Substitutions in an antibody Fv modeled against a DUF6950 domain-containing protein

The target was a DUF6950 domain-containing protein from Pseudosulfitobacter pseudonitzschiae, and the sequence used may represent a single domain. The site combined helical surface with neighboring loops, offering both side chains and exposed backbone. All structures and binding outcomes described here were computed from models of the complex, and none was measured.

Target sequence: MTGIARLPDWRQRLQTYIQDVSRTPFEEGVNDCALFLAGGVAAMTGVDYGAPFRGRYTTIRGGLRVLRRAGFEDHVALAQHHLAAKPVAFANVGDGAIVLSGNERALGIVQGPNVFVLRPEGLGHVPLAAAHSVLVV

Starting Fv sequence: VH: QVQLVQSGAEVKKPGASVKVSCKASGYSFSLSMMHWVRQAPGQRPEWMGWILIKYGTTKYSQKFQDRVNLTRDTSASTVFMELINLRFEDTAIYYCIRSPGEGPWGQGTLVTVSS VL: EIVLTQSPLSLPVTLGQPASISCRSSQDLSDLPDRNSLNWFQQRPGQSPRRLIYKASNRDSGVPDRFSGSGSGTDFTLRISRVEAEDIGVYYCMQYYERPLTFGQGTRLEIK

Here is the predicted structure of the unmutated complex.
């Protein structure tokens, strides 16, 4: 993803994307934890690193199987392959974030002091201070 | 209320094509998936394919892969199913379904193929 | 692809009596212990299918409480505690664990 710039109207595109996610039921392979950040990146840049995986699975195990067949241990590994890391202190709105949710890593989108995270129960927030690392968008 | 309203019944000859519309309302259409299923007389329902609305991405059953085309008009909240080179055995009721796990089903569109 | 086998295929029942329909899957449909990707549908004569039960055991909105779903993994059951005249129709199980999405053969419920 090196060299992919945000579109001029990326703020509006991101806002629209977040609104759409908040109004769309959680569904594996459609609107889920693994595809949430990829959709945000696609909205902001026009490039969708999640494209090969959309609609390809219907369960958590199915999603892991598809990712592993493509060479990625999980959805975080996929995001890290496409997006460079930077220190949390340099986070900007729209950047990706890796946060801990219980014993598992989750992907989120930075929105100032908070990070949006999509879970089975819907779109939520965690503090940016809880982020393990930030992924450059 | 989530609603899926389909276009009306059609009568076609073998070799023709049919295009059935499905207009959605009551939910955010953009990030959703729409499935198409048909049910021939006396038979169980049979999955034909799906479309992801925002991305236009499709996947088709191998049985229909060469003859079905799913498209959408996001501004009209409408999905279209086109089936070409119709045969007598394509006589069925065709349904759109918002995500099989969520429903609902459209009211169905009877397509009759007769000579 | 996943095959769903329903039994019985024809189920004559006396009004007021219970009815039970079985659906067996060729593969485990659980993603998590309590998450089974199986729905039950009712199709009344001349109507489109209507969802009764989703995720194996959850009753859909507006579905009478005489309908219940149970089972997990590969074996699932739809029960009607007291059959009413309006329950006449064909009942299908459907899996959405993987594609192609597949349906059982259907069970035709009739009043004796």
């Amino acid at each position: 993803m090196t060299g992919i710039a945000r579109l001029p109207d990326w703020r509006q595109r991101l806002q629209t994307y977040i609104q759409d996610v908040s109004r769309t039921p959680f569904e594996e392979g459609v609107n889920d934890c693994a595809l949430f950040l990829a959709g945000g990146v696609a909205a902001m840049t026009g490039v969708d690193y999640g494209a090969p995986f959309r609609g390809r699975y219907t369960t958590i195990r199915g999603g892991l199987r598809v990712l592993r067949r493509a060479g990625f241990e999980d959805h975080v590994a996929l995001a890290q392959h496409h997006l460079a890391a930077k220190p949390v202190a340099f986070a900007n709105v729209g950047d990706g974030a890796i946060v801990l949710s219980g014993n598992e890593r989750a992907l989120g989108i930075v929105q100032g002091p908070n990070v949006f995270v999509l879970r089975p129960e819907g779109l939520g927030h965690v503090p940016l201070a809880a982020a393990h690392s930030v992924l450059v968008v | 209320q989530v609603q899926l309203v389909q276009s009306g019944a059609e009568v076609k000859k073998p070799g023709a094509s049919v295009k059935v519309s499905c207009k959605a309302s009551g939910y955010s259409f953009s990030l959703s998936m729409m499935h198409w299923v048909r049910q021939a007389p006396g038979q169980r329902p049979e999955w034909m394919g799906w479309i992801l609305i925002k991305y236009g991405t499709t996947k088709y059953s191998q049985k229909f892969q060469d003859r079905v085309n799913l498209t959408r008009d996001t501004s009209a909240s409408t999905v279209f199913m086109e089936l070409i080179n119709l045969r007598f055995e394509d006589t069925a009721i065709y349904y759109c379904i918002r995500s099989p796990g969520e429903g609902p089903w459209g009211q169905g569109t009877l397509v009759t193929v007769s000579s | 692809e996943i095959v769903l086998t329903q039994s019985p295929l024809s189920l004559p029942v006396t009004l007021g009596q219970p009815a039970s329909i079985s659906c067996r899957s060729s593969q485990d449909l659980s993603d998590l212990p309590d998450r089974n990707s199986l729905n039950w549908f009712q199709q009344r004569p001349g109507q489109s299918p209507r969802r009764l039960i989703y995720k194996a055991s959850n009753r859909d909105s507006g579905v009478p409480d005489r309908f219940s779903g149970s089972g997990s993994g590969t074996d699932f059951t739809l029960r009607i505690s007291r059959v009413e005249a309006e329950d006449i129709g064909v009942y299908y199980c459907m899996q959405y664990y993987e594609r192609p999405l597949t349906f059982g053969q259907g069970t035709r419920l009739e009043i004796k």

Numbering is sequential along each chain. Binder residues are marked HC (heavy chain) or LC (light chain), and unmarked residues belong to the target. In the starting model, CDR-H1 lay against the helix bearing Y17, D20, V21 and R23, CDR-H2 met loop residues R54 and G55, and CDR-H3 reached E27. CDR-L1 and CDR-L3 engaged the stretch from T58 to R61. Each round was compared with the parent sequence, meaning the best design up to that point.

In round 1, HC S28N was predicted to bind much more weakly. The serine in CDR-H1 had rested against R23, whereas asparagine formed a hydrogen bond to D20 instead. An exposed hydrogen bond competes with water and may have repaid little, although this exchange alone did not explain the size of the loss. The starting design remained the parent sequence.

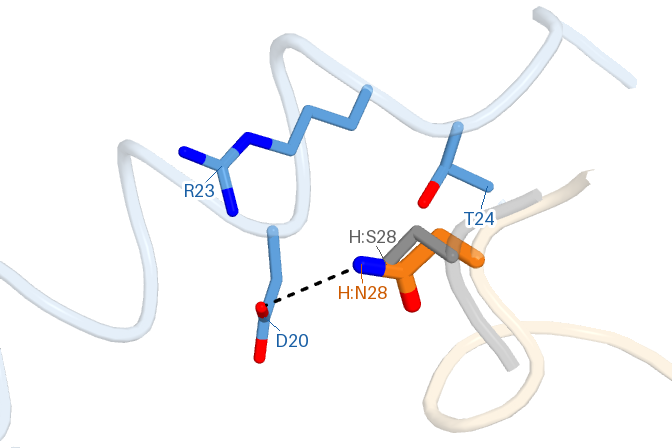
HC S28N beside target D20, R23 and T24, with the old side chain in gray, the new one in orange and target residues in blue. In every panel, a dashed line is a polar contact in that particular model; the text goes by what most predictions agree on, which may be fewer bonds.

Round 2 combined LC S30R and LC L32G in CDR-L1, and the predicted effect was negative. Arginine kept the backbone hydrogen bond to R61, but glycine gave up the leucine's packing against I60 and only grazed R61. LC Y97 also lost contact with T59, while a close approach of like charges between LC D31 and E28 disappeared. Lost hydrophobic packing was a plausible cause, but the substitutions were not tested separately. Neither was kept.

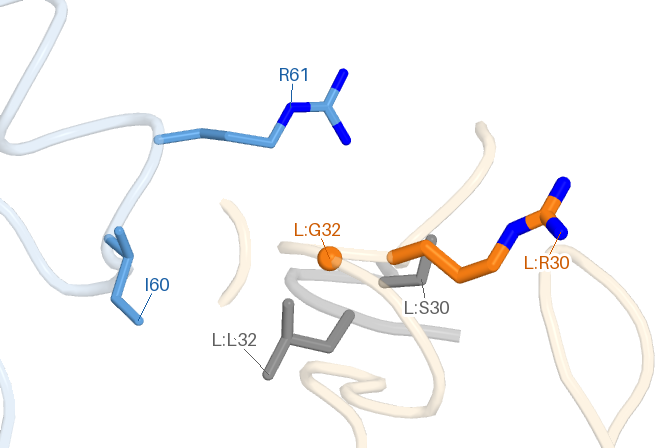
LC S30R and LC L32G with target I60 and R61.

In round 3, HC S28L with LC Y96I was computed to be strongly unfavorable. Leucine touched D20 as well as R23, and isoleucine preserved the CDR-L3 backbone hydrogen bond to T58. Elsewhere, HC P100 gained contact with P25 and E27, but HC L31 lost Y17, and HC E102 came close to the similarly charged E27. These indirect changes may have outweighed the added packing, and the pair was discarded.

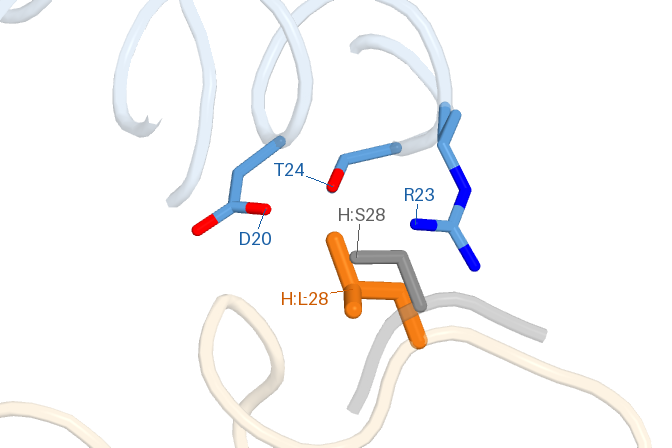
HC S28L with target D20, R23 and T24.

Round 4 introduced LC Y97L, and predicted binding was reduced. Like tyrosine, leucine made a backbone hydrogen bond to T58 and lay against T59, and LC D31 was no longer close to E28. The contacts therefore offered no clear reason for the decline. Tyrosine stayed at this CDR-L3 position.

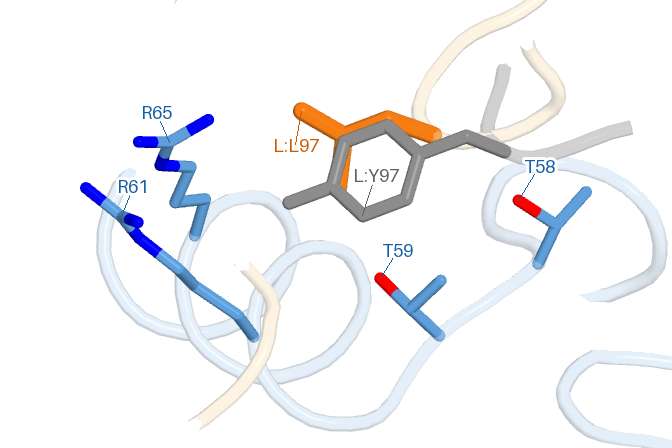
LC Y97L with target T58, T59, R61 and R65.

In round 5, HC Y55W was predicted to boost binding. Tyrosine at this CDR-H2 position had packed against R54 alone, whereas tryptophan also reached A42 and D48. In addition, HC S30 gained a hydrogen bond to D20, and HC P100 met E27. The broad indole ring is well suited to lying along an arginine, and its extra reach probably helped in this background. The substitution was carried forward.

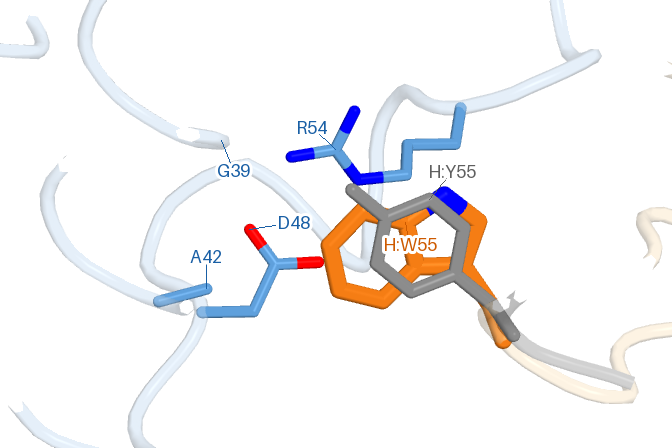
HC Y55W with target G39, A42, D48 and R54.

Round 6 paired HC W55Q with HC S99I, and predicted binding was greatly reduced. Glutamine lost A42 and made only glancing contact with D48 and R54. In CDR-H3, isoleucine replaced the serine's hydrogen bond to E27 with packing against P25 and E27, while HC P100 lost its contact with E27. Either removing the aromatic ring or placing a nonpolar group beside a carboxylate could have been costly. The parent sequence was retained.

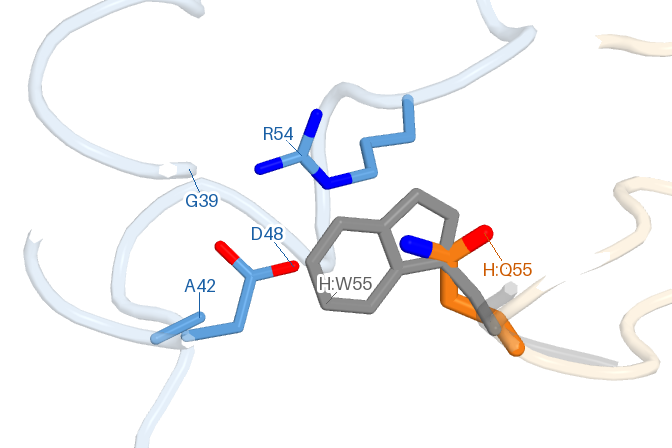
HC W55Q with target G39, A42, D48 and R54.

For HC S32R with LC S37F, in round 7, the predicted effect was positive. Neither serine had contacted the target consistently. The arginine in CDR-H1 now lay against P25, and the phenylalanine in CDR-L1 brushed T58. Hydrogen bonds were lost between HC S28 and D20, LC S30 and R61, and LC D31 and the I60 backbone. The larger side chains may have compensated by filling unused space, although neither could be credited alone. Both entered the parent sequence.

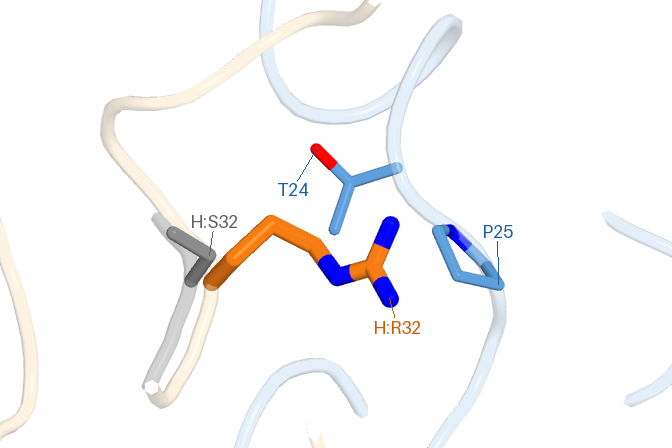
HC S32R with target T24 and P25.

In round 8, LC Y97N left predicted binding essentially unchanged. Asparagine kept the backbone hydrogen bond to T58 but lost the packing against T59, while LC D31 regained its bond to the I60 backbone. The ring thus appeared dispensable in this background, so its removal was not a sufficient explanation for the earlier result with leucine. The substitution was not adopted.

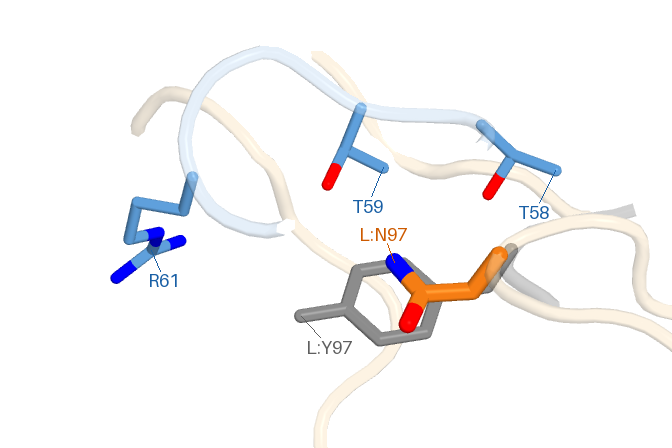
LC Y97N with target T58, T59 and R61.

Round 9 tested LC R35P, which was computed to be roughly neutral. The CDR-L1 arginine had only skimmed I60, and proline made no persistent contact. LC D31 gained hydrogen bonds to the backbone of I60 and R61 and packed against R61, without a net predicted benefit. The position appeared peripheral, and arginine was retained.

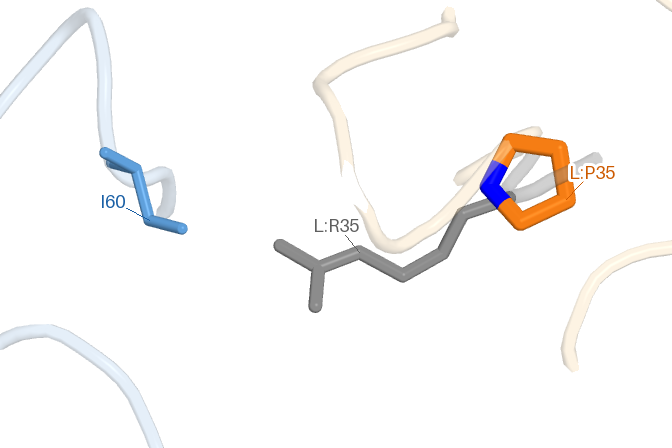
LC R35P with target I60.

In round 10, the reversion HC W55Y had little predicted effect. Tryptophan had contacted G39, A42, D48 and R54, whereas tyrosine packed against R54 and formed a hydrogen bond to it. That bond may have offset the smaller footprint. The advantage seen for tryptophan in round 5 was not reproduced here, but the parent sequence stayed as it was.

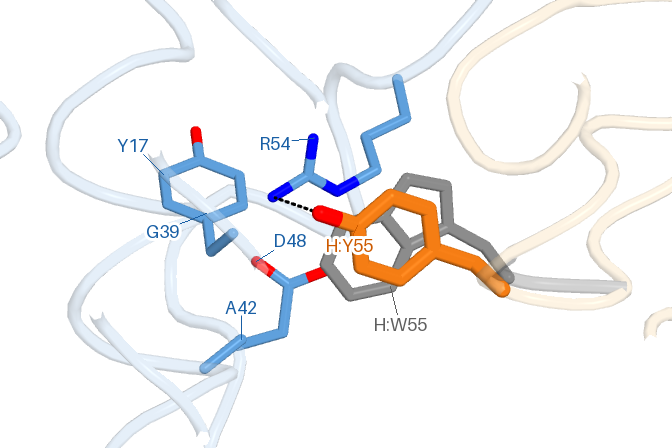
HC W55Y with target Y17, G39, A42, D48 and R54.

Round 11 combined HC L31S and LC R99I, which together were predicted to diminish binding sharply. Leucine had covered Y17, D20, V21 and T24, whereas serine reached only D20. The CDR-L3 arginine had formed a salt bridge with E27, bonded to the G55 backbone and packed against T58; isoleucine kept only a faint touch on T58. HC S28, HC S30 and HC L52 also lost their respective contacts with R23, D20 and V30, and new HC contacts with G55, R56 and T58 did not compensate. Uncovering the hydrophobic helix face was a likely contributor, though it was not isolated. Both substitutions were dropped.

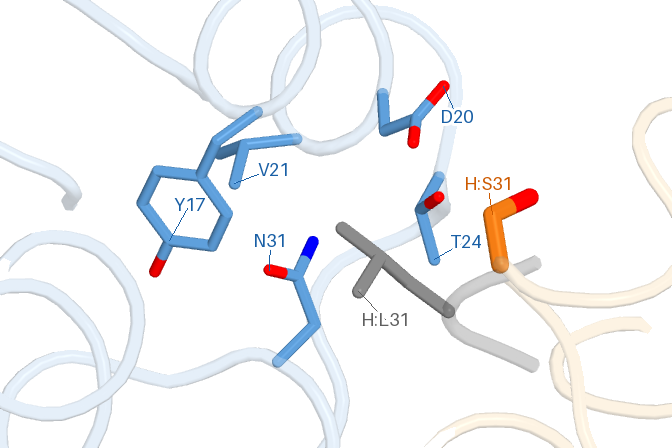
HC L31S with target Y17, D20, V21, T24 and N31.

In round 12, the HC W55H variant was predicted to bind far more weakly. Histidine stayed against R54 but lost G39, A42 and D48. Because tyrosine had given up the same contacts without penalty, reach alone could not account for this. The smaller, more polar imidazole may have been a poorer partner for the arginine. Tryptophan was kept.

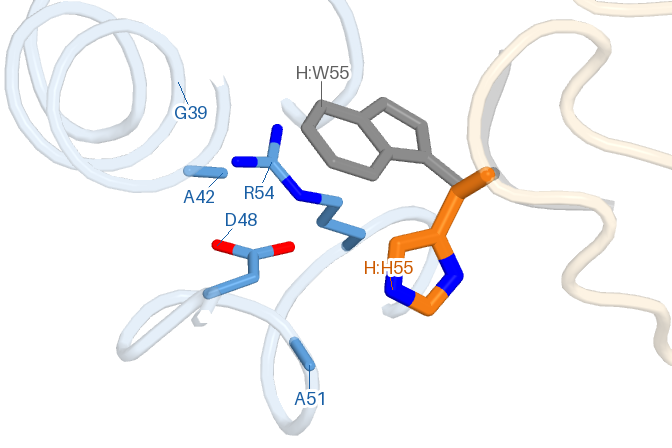
HC W55H with target G39, A42, D48, A51 and R54.

With HC S28F and LC F37L, in round 13, predicted binding was about the same. Phenylalanine rested against R23 as serine had, and leucine lightly touched T58 and T59 where the ring had grazed T58. HC W55 lost contact with G39. Bulk at HC position 28 was evidently tolerable in this combination, which argued against a simple size limit there. Neither substitution was carried forward.

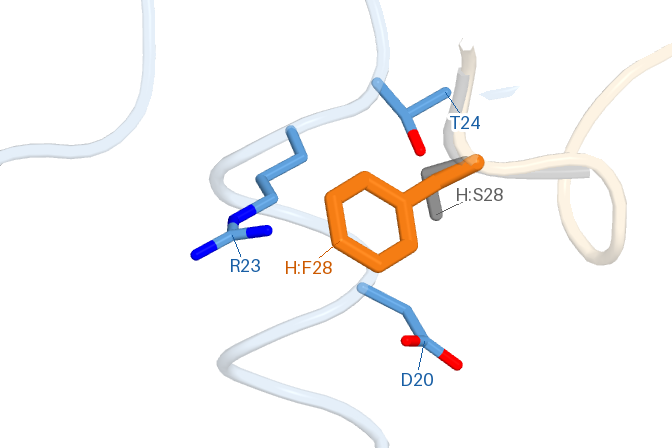
HC S28F with target D20, R23 and T24.

Round 14 introduced LC S30I and LC R99Y, and predicted binding was improved. Isoleucine restored a backbone hydrogen bond to R61, where serine had no longer made steady contact. Tyrosine packed against T58 but gave up the arginine's salt bridge to E27 and its bond to the G55 backbone. HC W50 now bonded to that backbone instead, and LC D31 gained packing against I60 and a hydrogen bond to its backbone, although HC L52 lost V30. Better seating against the target's main chain may have explained the gain, and the salt bridge appeared dispensable. Both substitutions joined the parent sequence.

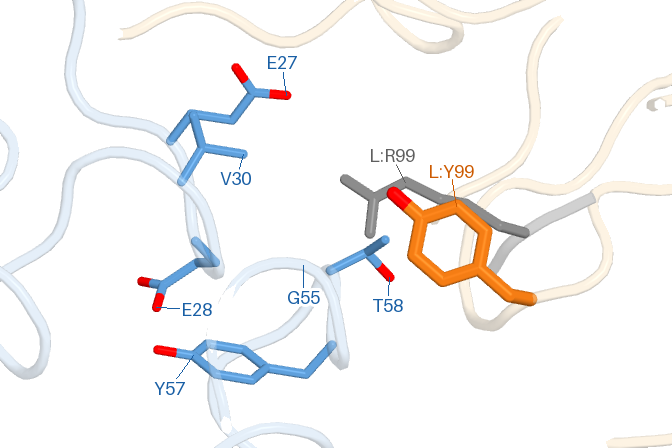
LC R99Y with target E27, E28, V30, G55, Y57 and T58.

In round 15, HC S99R with LC F37Q was computed to be about neutral. Arginine packed against E27, which serine had scarcely reached, but formed no salt bridge. Glutamine kept the contact that phenylalanine now made with T59 and added a hydrogen bond to the T58 backbone. HC L52 regained V30, LC Y96 packed against T58, and LC L32 shifted from R61 to I60. The cost of desolvating polar groups may have canceled these additions, and the pair was not adopted.

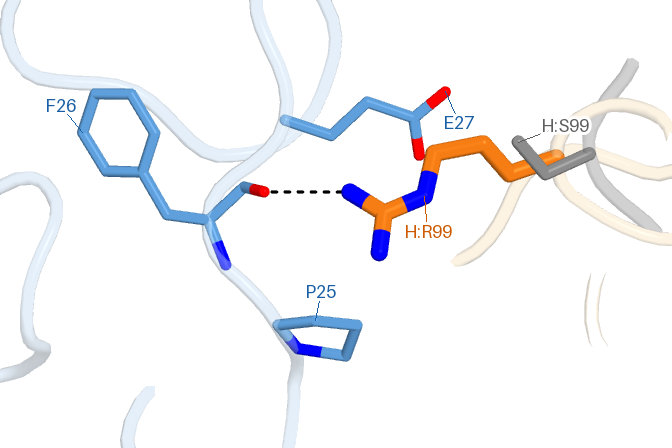
HC S99R with target P25, F26 and E27.

Round 16 applied HC W55Y to the updated parent sequence, and predicted binding was effectively unchanged. In this background, tryptophan packed only against R54, and tyrosine did the same. This was consistent with either large aromatic ring supplying the contact that mattered. Tryptophan remained in place.

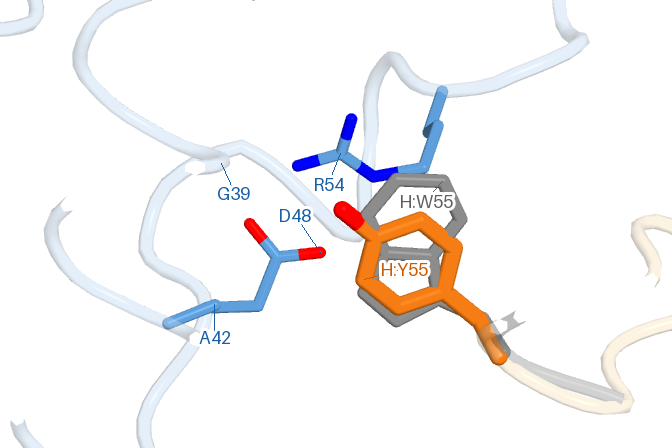
HC W55Y with target G39, A42, D48 and R54.

The best design overall came from round 14 and carried HC S32R, HC Y55W, LC S30I, LC S37F and LC R99Y. It was predicted to bind much more tightly than the starting Fv, and its interface was modeled with confidence, although HC K59 lay near the like charge of R56.

Final Fv sequence: VH: QVQLVQSGAEVKKPGASVKVSCKASGYSFSLRMMHWVRQAPGQRPEWMGWILIKWGTTKYSQKFQDRVNLTRDTSASTVFMELINLRFEDTAIYYCIRSPGEGPWGQGTLVTVSS VL: EIVLTQSPLSLPVTLGQPASISCRSSQDLIDLPDRNFLNWFQQRPGQSPRRLIYKASNRDSGVPDRFSGSGSGTDFTLRISRVEAEDIGVYYCMQYYEYPLTFGQGTRLEIK

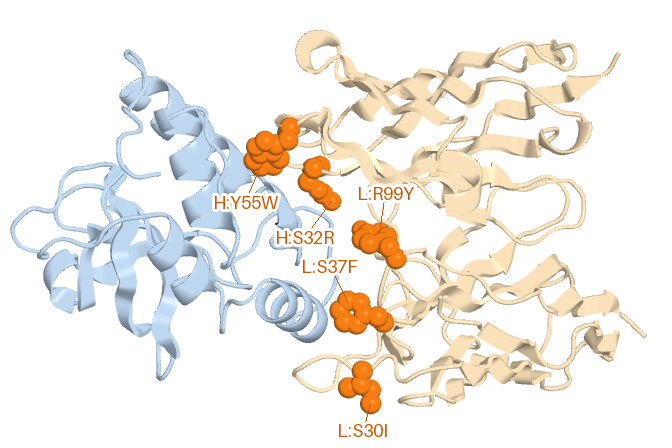
The whole final complex, with the target in pale blue, the binder in pale orange and side chains that differ from the start as orange spheres.

Taken together, the predictions favored a binder that covered the target's nonpolar patches while hydrogen bonding along its exposed backbone. On the HC, this meant a hydrophobic side chain such as HC L31 over Y17 and V21, flanked by HC S30 bonding to D20 and HC S28 against R23. It also meant a large aromatic residue at HC position 55 against R54, with tyrosine matching tryptophan in the later backgrounds, and HC W50 against G55. On the LC, the favored arrangement held T58 through backbone hydrogen bonds from LC Y96 and LC Y97, and the backbone of I60 and R61 through the small, polar LC D31. HC R32 with LC F37, and LC I30 with LC Y99, were favored as pairs, with their individual shares unresolved.

The predictions disfavored histidine at HC position 55, asparagine at HC position 28 and leucine at LC position 97. Less certainly, because the evidence came from paired substitutions, they also disfavored shrinking the packing side chains in HC L31S, HC W55Q and LC L32G, or drawing an acidic residue toward E27. Extra hydrogen bonds or contacts did not reliably improve predicted binding, and the favored designs all kept a leucine on the helix face and a broad ring against R54.